Mutations in a minibinder against a bacterial DUF3006 domain-containing protein

The target was a bacterial DUF3006 domain-containing protein: MSEHEFEVWVVDSVGDGIAVLVEEGDEELPSLIEMSADLLGSVAIEGAVLVVPLGEIGEPLWDKAKRNLDREQALKAEAERMLDRLQKRDPGGDIAL

The starting binder had this sequence: SFMEDLRQARKAFQRAGGSIDELLRKLRPILSPGNMEIARRYLDKVAAAMEEKYPGHYRALAQ

Here is the predicted structure of the unmutated complex.
């Protein structure tokens, strides 16, 4: 488990050589950036969760970004859990056959 | 509360790479009409705020 400074970004989309990344965080609205898909290389995959180390002045080191599959699965599982919670709270979301 | 659960679901869904439009489609079969209206109003506000902050990335989809 890393306790070094790093950022977590999700590859939201990849198209026309452009990757759109959304930063994971607790803020009300996520941070979003665009960059060249070539900079990310093989990790420029829609839905990929990237752990991006920070440099000495706090800058993200995109060439050292690594895909974290465990975190991808965890985020998907959490999203499914939250949807299930909403369904169980709402009487209109009754048993499916 | 429902609003807290909705907010957390939206955050979790976006963190997993999901779009707000996709979330609306997934909520429609599981929420009551009243809660669906509440959810739509909330998610429309989130989409509008994202479009204001990041023009061109959260444009309203054709209805």
């Amino acid at each position: 488990m890393s306790e070094h400074e790093f950022e977590v970004w999700v590859v939201d989309s990849v198209g026309d050589g452009i990757a759109v990344l959304v930063e994971e965080g607790d803020e009300e609205l996520p941070s979003l950036i665009e960059m060249s898909a070539d900079l990310l290389g093989s990790v420029a995959i829609e839905g990929a969760v990237l752990v991006v180390p920070l440099g000495e002045i706090g800058e993200p080191l995109w060439d050292k970004a690594k895909r974290n599959l465990d975190r991808e699965q965890a985020l998907k599982a959490e999203a499914e859990r939250m949807l299930d919670r909403l369904q169980k709270r709402d009487p209109g979301g009754d048993i499916a056959l | 509360s429902f609003m807290e659960d909705l907010r957390q679901a939206r955050k979790a869904f976006q963190r997993a790479g999901g779009s707000i439009d996709e979330l609306l489609r997934k909520l429609r079969p599981i929420l009551s009409p009243g809660n669906m209206e509440i959810a739509r109003r909330y998610l429309d506000k989130v989409a509008a705020a994202m479009e204001e902050k990041y023009p061109g990335h959260y444009r309203a989809l054709a209805q």

All structures and binding outcomes described here were computed, and none was measured.

The first candidate changed the binder's Q to D at position 8 and H to Y at position 57. Q8 had grazed target M82, and H57 had hydrogen-bonded to target E34. The prediction came out about level, so the starting binder remained the working design. Y57 lay against target L32 and E34 without the hydrogen bond, and its added packing may have offset that loss.

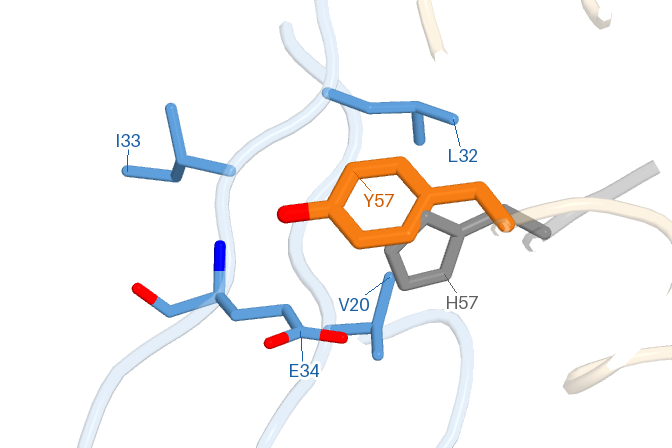
H to Y at position 57, with the old side chain gray, the new one orange and target V20, L32, I33 and E34 blue. Only one of the repeated predictions is pictured each time, with dashes for its possible hydrogen bonds; the text follows the consensus of the predictions, so the two can differ.

The second candidate combined R to A at position 15 with Y to F at position 54. R15 had formed a salt bridge with target D26, and Y54 had hydrogen-bonded to the backbone of target P30 and L32. It came out behind in the prediction and could not be placed reliably. Both mutations removed hydrogen-bonding groups, so either could have been responsible.

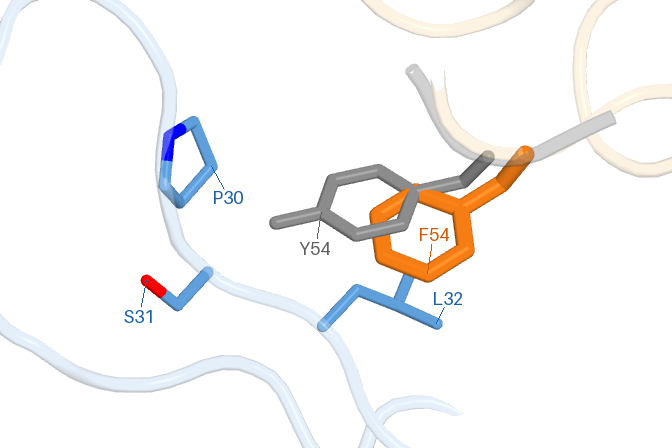
Y to F at position 54, overlaid on the earlier pose beside target P30, S31 and L32.

Next came L to M at position 6 and L to D at position 23, where the leucines had rested on target L86 and brushed target L83, respectively. This pair also fell behind, with no dependable pose. A charge in place of a helical leucine may have disturbed the binder's own packing.

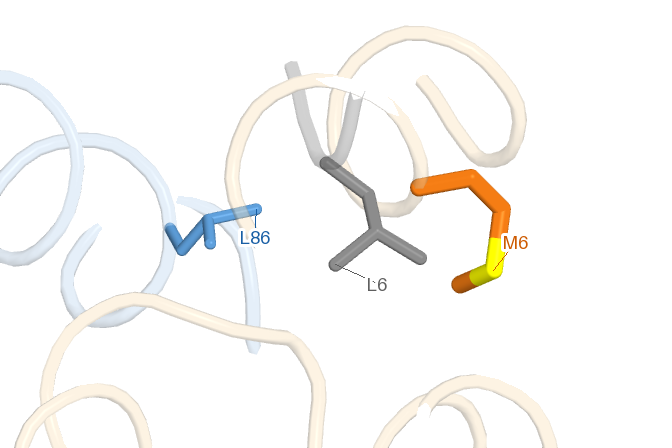
L to M at position 6, overlaid on the earlier pose beside target L86.

The fourth candidate carried Q to E at position 8 and R to K at position 10. Q8 had grazed target M82, while R10 had bonded to both the backbone and the carboxylate of target E28. It came out ahead in the prediction and became the working design. E8 still only grazed the target, and K10 kept just the backbone bond. Binder R7 also lost its salt bridge to target E28, while binder R15 gained one to target E24. The first helix may have settled better along this acidic loop, though neither mutation was tested alone.

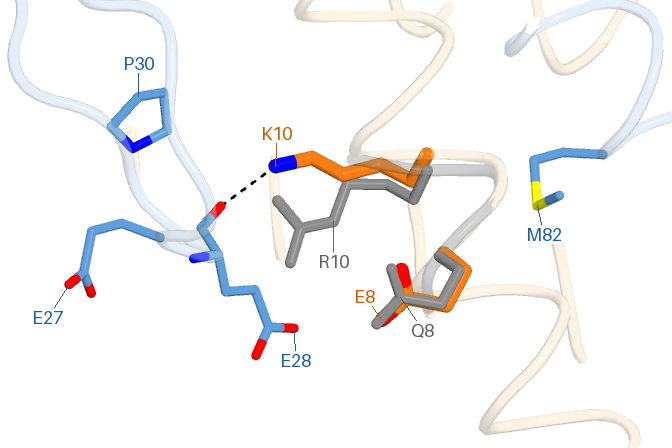
R to K at position 10 and Q to E at position 8, with target E27, E28, P30 and M82.

K to T at position 10 was then paired with R to D at position 59. K10 had bonded to the backbone of target E28, and R59 had made no lasting contact. The prediction put this candidate far behind. T10 made no steady contact, and binder R15 lost its bridge to target E24. Threonine was probably too short, and the added negative charge may have suited the acidic target poorly.

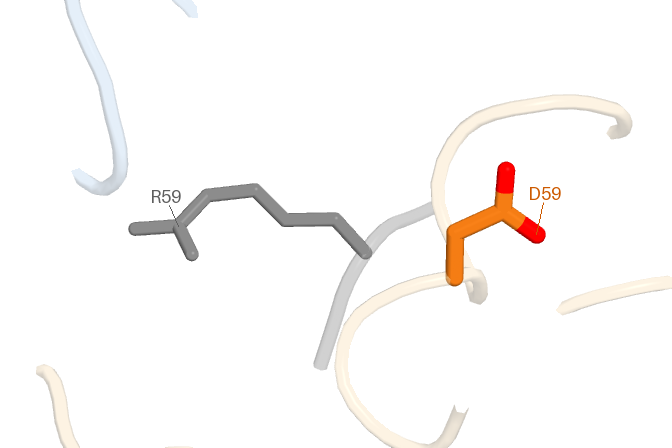
R to D at position 59, with the old binder overlaid on the new pose and no target residue near enough to draw.

The sixth candidate changed Y to H at position 54 and Y to P at position 58. Both tyrosines had touched target L32, and Y54 had also bonded to its backbone. This one came out ahead and was carried forward. H54 hydrogen-bonded to the backbone of both target P30 and L32, while P58 had no regular partner. The smaller ring may have fitted that backbone better, or proline may have stiffened the binder's loop.

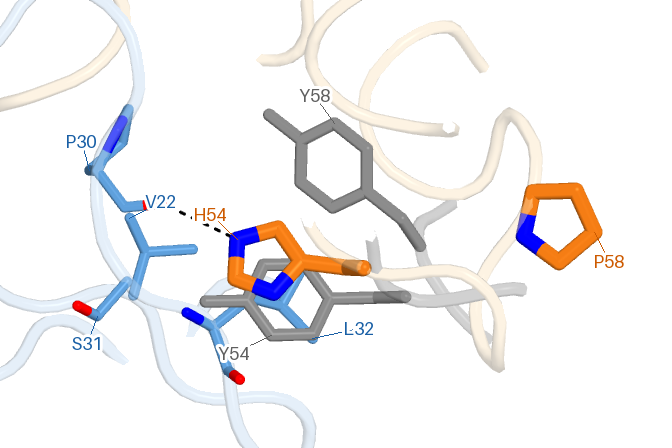
Y to H at position 54 and Y to P at position 58, with target V22, P30, S31 and L32.

F to M at position 2 came with R to K at position 15. F2 had rested on target L86, and R15 had lain against target E24, G25 and L75, with a salt bridge to the glutamate. In the prediction, the pair came out behind. M2 touched target L86 and R89, and K15 moved its bridge to target D26. Either that switch or the lost aromatic ring could have been the cost.

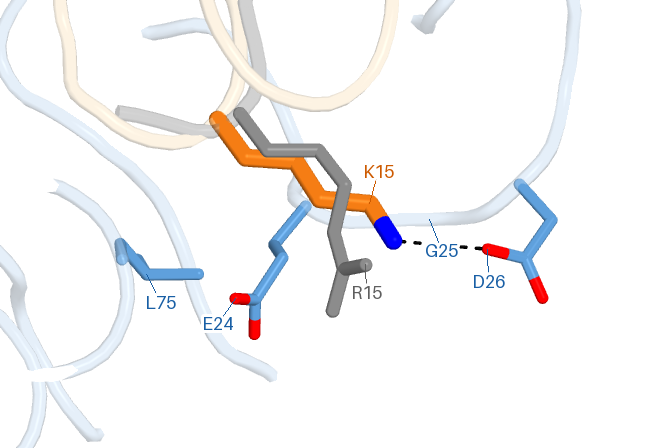
R to K at position 15, with target E24, G25, D26 and L75.

The eighth candidate made D to N at position 5 and R to V at position 15, whose old side chains had formed salt bridges with target R89 and E24, respectively. It landed far behind, without a trustworthy pose. Removing two charge pairs plausibly loosened both ends of the first helix.

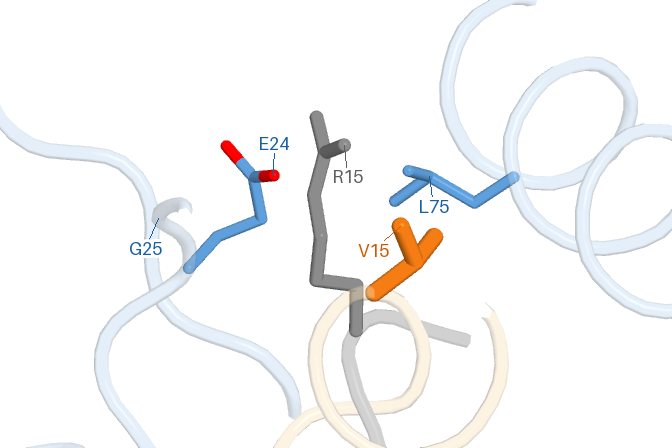
R to V at position 15, overlaid on the earlier pose beside target E24, G25 and L75.

S to W at position 1 and Q to M at position 14 followed. S1 had brushed target R89, and Q14 had leaned on target P30. The prediction left this candidate far behind and gave it no reliable placement. Those modest old contacts did not explain so large a drop.

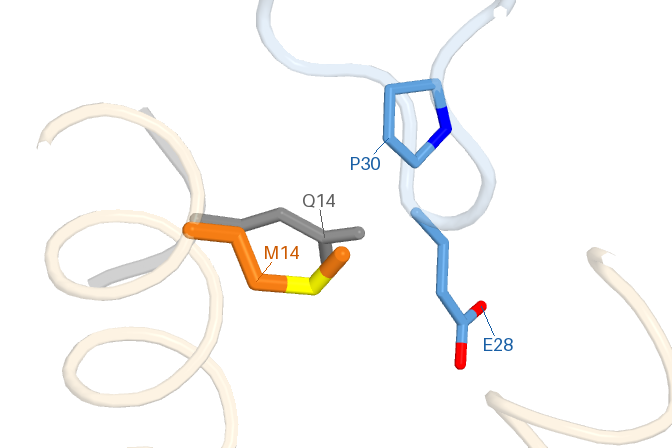
Q to M at position 14, with target E28 and P30.

The tenth candidate combined K to R at position 10 with F to Y at position 13. K10 had bonded to the backbone of target E28, and F13 had sat against target L83. It came out behind. Binder R10 and R7 regained their salt bridges to target E28, while binder R15 lost its bridge to target E24, reversing the fourth candidate's trade. That reversal may have mattered, as may the hydroxyl that Y13 brought to its hydrophobic contact with target L83.

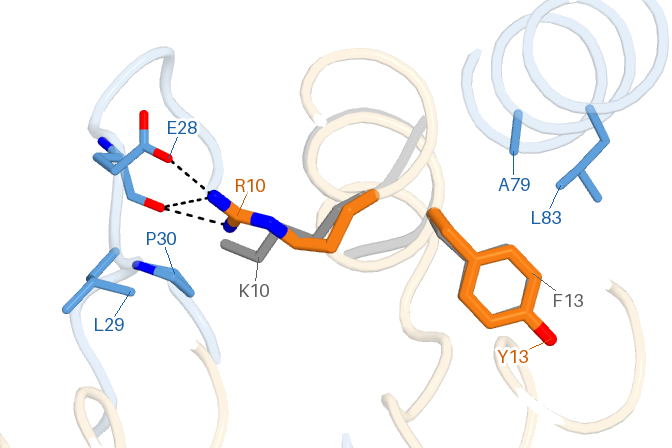
K to R at position 10 and F to Y at position 13, with target E28, L29, P30, A79 and L83.

G to K at position 18 was tried alone, at a loop residue with no steady hold on the target. The candidate came out ahead in the prediction and became the working design. K18 only grazed target K76, while binder Y42 gained contact with target E28 and binder A9 drew away from target M82 and L86. These contacts gave no clear explanation, although extra positive charge may have suited a target that is acidic overall.

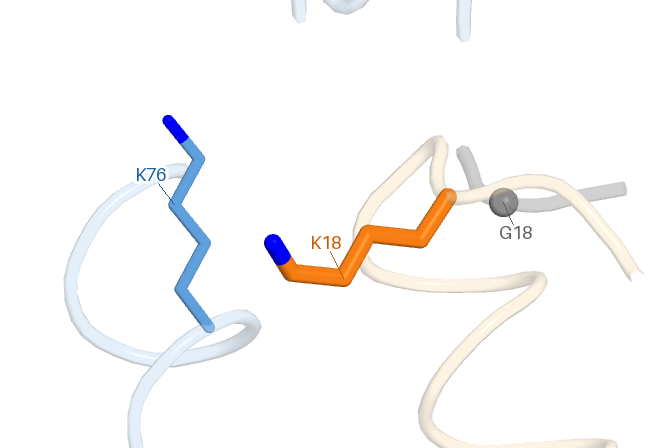
G to K at position 18, with target K76.

The twelfth candidate changed P to V at position 29 and E to A at position 51, neither of which had engaged the target. The prediction placed it ahead, and both mutations were kept. V29 brushed target G93 and D94, and binder L61 settled onto target V22 and P30, its backbone hydrogen-bonding to target D12. The benefit was probably indirect, from relieving a helix of proline or removing a negative charge.

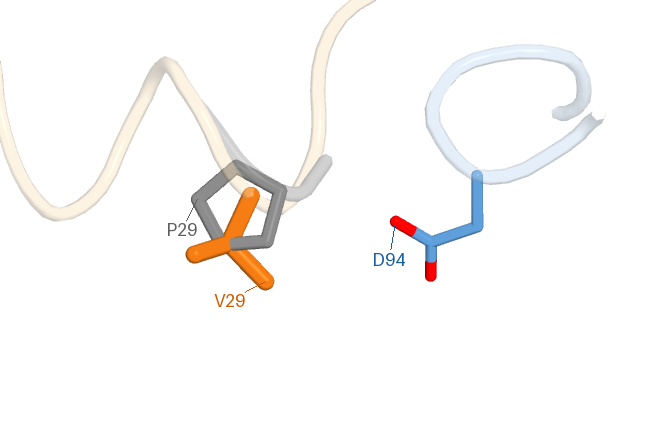
P to V at position 29, with target D94.

R to M at position 15 was next combined with L to R at position 61. R15 had bridged to target E24, and L61 had touched target D12, V22 and P30. This candidate came out far behind. M15 still lay against target E24 and L75 but could form no salt bridge, and R61 found no stable partner. A new bridge from binder R59 to target D12 apparently could not make up for these losses.

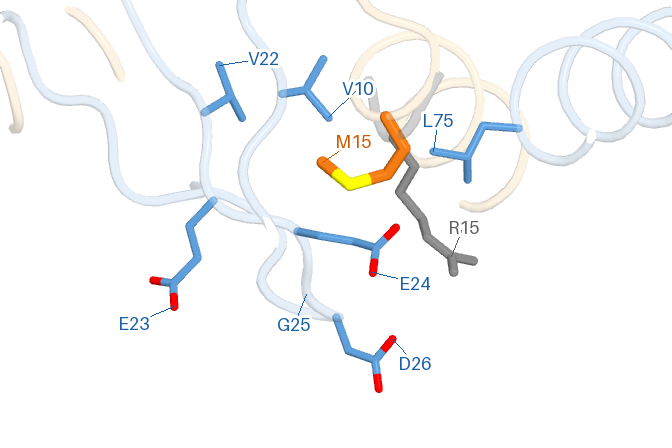
R to M at position 15, with target residues including E24, G25, D26 and L75.

The fourteenth candidate carried A to L at position 16 and K to A at position 26. A16 had nestled against target L75 and K76, and K26 against target L83. It finished far behind in the prediction. Both positions kept their partners, but binder R15 lost touch with target G25 and sat near the like charge of target R71. The bulkier leucine may have displaced its neighbor, though the lost lysine could also have contributed.

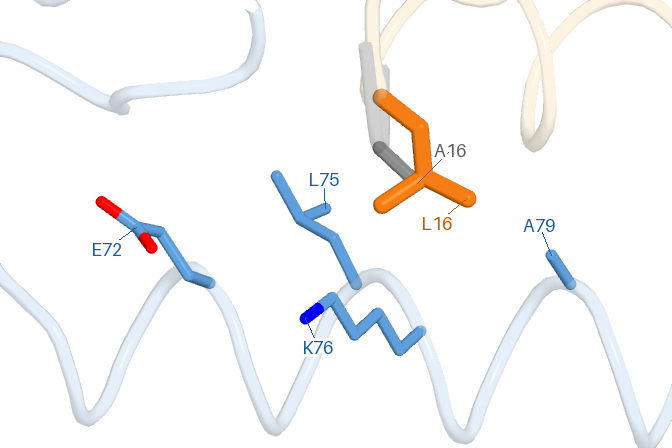
A to L at position 16, with target E72, L75, K76 and A79.

S to E at position 1 came with I to H at position 30. S1 had skimmed target R89, and I30 had rested on target L83 and Q87. The pair came out far behind. E1 gained a salt bridge to target R89, but H30 left target L83, and binder L61 lost target D12 and V22. The lost hydrophobic contacts may have outweighed the new charge pair.

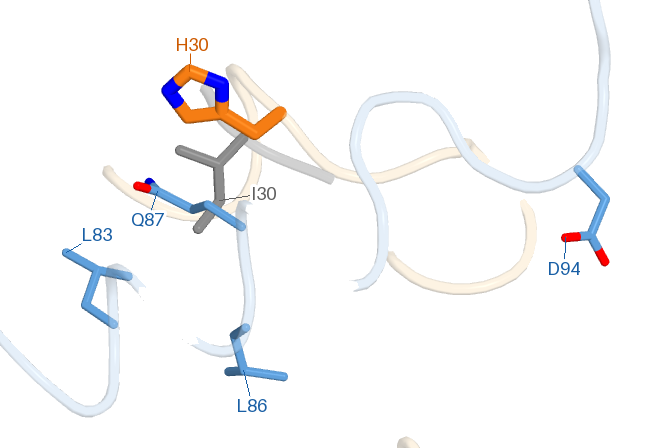
I to H at position 30, with target L83, L86, Q87 and D94.

The sixteenth candidate made R to I at position 15 and H to M at position 57. R15 had paired with target E24, and H57 had hydrogen-bonded to target E34. The prediction put it far behind, with no credible pose. Neither hydrophobic replacement could bond to a glutamate side chain, which was a likely cause.

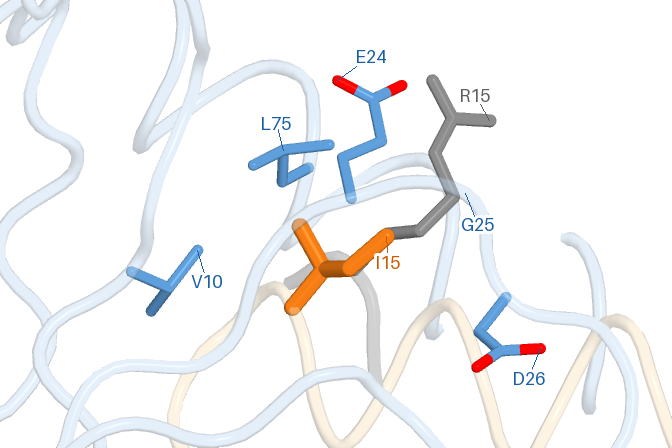
R to I at position 15, with target V10, E24, G25, D26 and L75.

R to S at position 15 was then tested alone, replacing the arginine that had spanned target E24, G25 and L75. It came out far behind. S15 still touched target E24 and L75, but the salt bridge and the contact with target G25 were gone, suggesting that the position needed reach, charge or both.

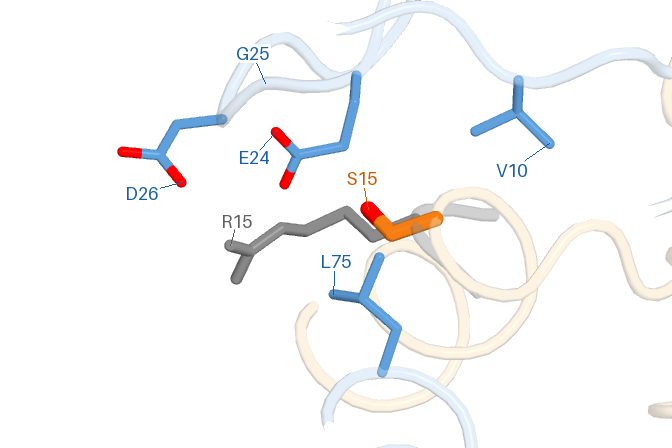
R to S at position 15, with target V10, E24, G25, D26 and L75.

Another single mutation, K to N at position 11, replaced a lysine that had lain against target D26. This candidate fell far behind in the prediction. N11 only brushed target E28, and binder A16, Y42 and L61 each lost a contact, although binder E8 gained a bridge to target R85. A long, positive side chain probably suited the acidic loop even without a salt bridge.

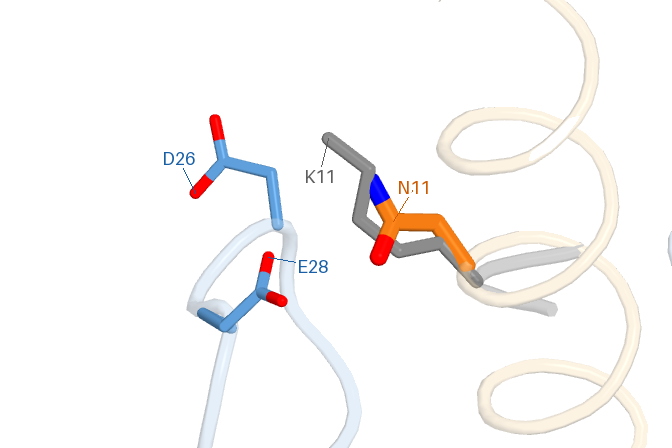
K to N at position 11, with target D26 and E28.

The nineteenth candidate changed only R to K at position 15, where arginine had bridged to target E24 and touched target G25 and L75. It came out far behind. K15 again bridged to target D26 instead, and binder L61 lost its hold on target D12, V22 and P30. Charge alone therefore seemed insufficient. A need for arginine's longer reach and broad guanidinium group at target E24 would fit every replacement tried here.

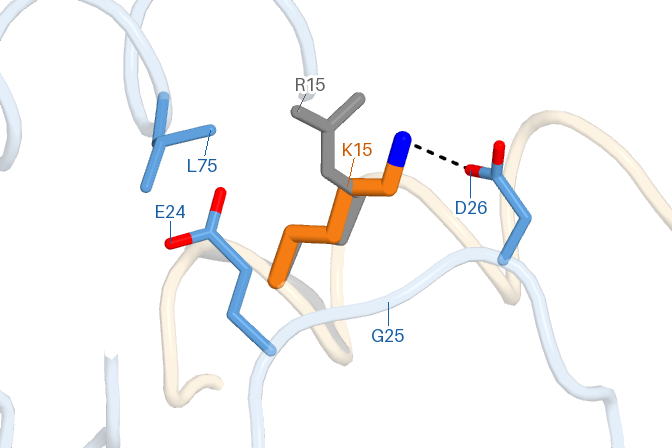
R to K at position 15 as a single mutation, with target E24, G25, D26 and L75.

The best design overall was the twelfth candidate, which came out far ahead of the starting binder and had a confidently predicted interface: SFMEDLREAKKAFQRAGKSIDELLRKLRVILSPGNMEIARRYLDKVAAAMAEKHPGHPRALAQ

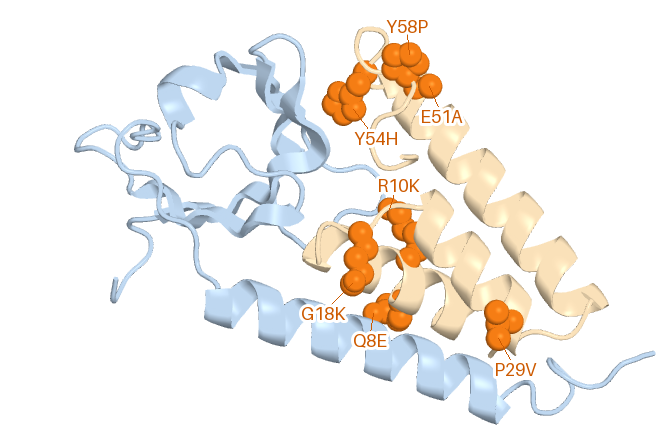
The final complex, with the target pale blue, the binder pale orange and side chains that differ from the start as orange spheres.

The predictions favored a binder that met the target's acidic loop, E24 to E28, with long, positive side chains. Single mutations supported arginine at binder position 15 and lysine at 11, as well as lysine at 18, away from that loop. Lysine at 10 was supported only by paired mutations. Along the target helix from L75 to R89, the favored binder offered phenylalanines at 2 and 13, small alanines at 12 and 16, isoleucine at 30, and an aspartate at 5 to pair with target R85 and R89.

Elsewhere, the modelled interface relied on histidines at binder positions 54 and 57 for hydrogen bonds to the target's P30 backbone and to its E34, and on leucine at 61 against target V22 and P30. Binder S32 and N35 bonded to target D90, and binder A49 and M50 covered target L29, though these four were never varied. The predictions argued most clearly against replacing binder R15, even with lysine, or exchanging binder K11 for a shorter, neutral residue. On the weaker evidence of paired mutations, they also discouraged bulk at binder position 16, loss of the acid at 5, and polar or charged residues at 23, 30 and 61.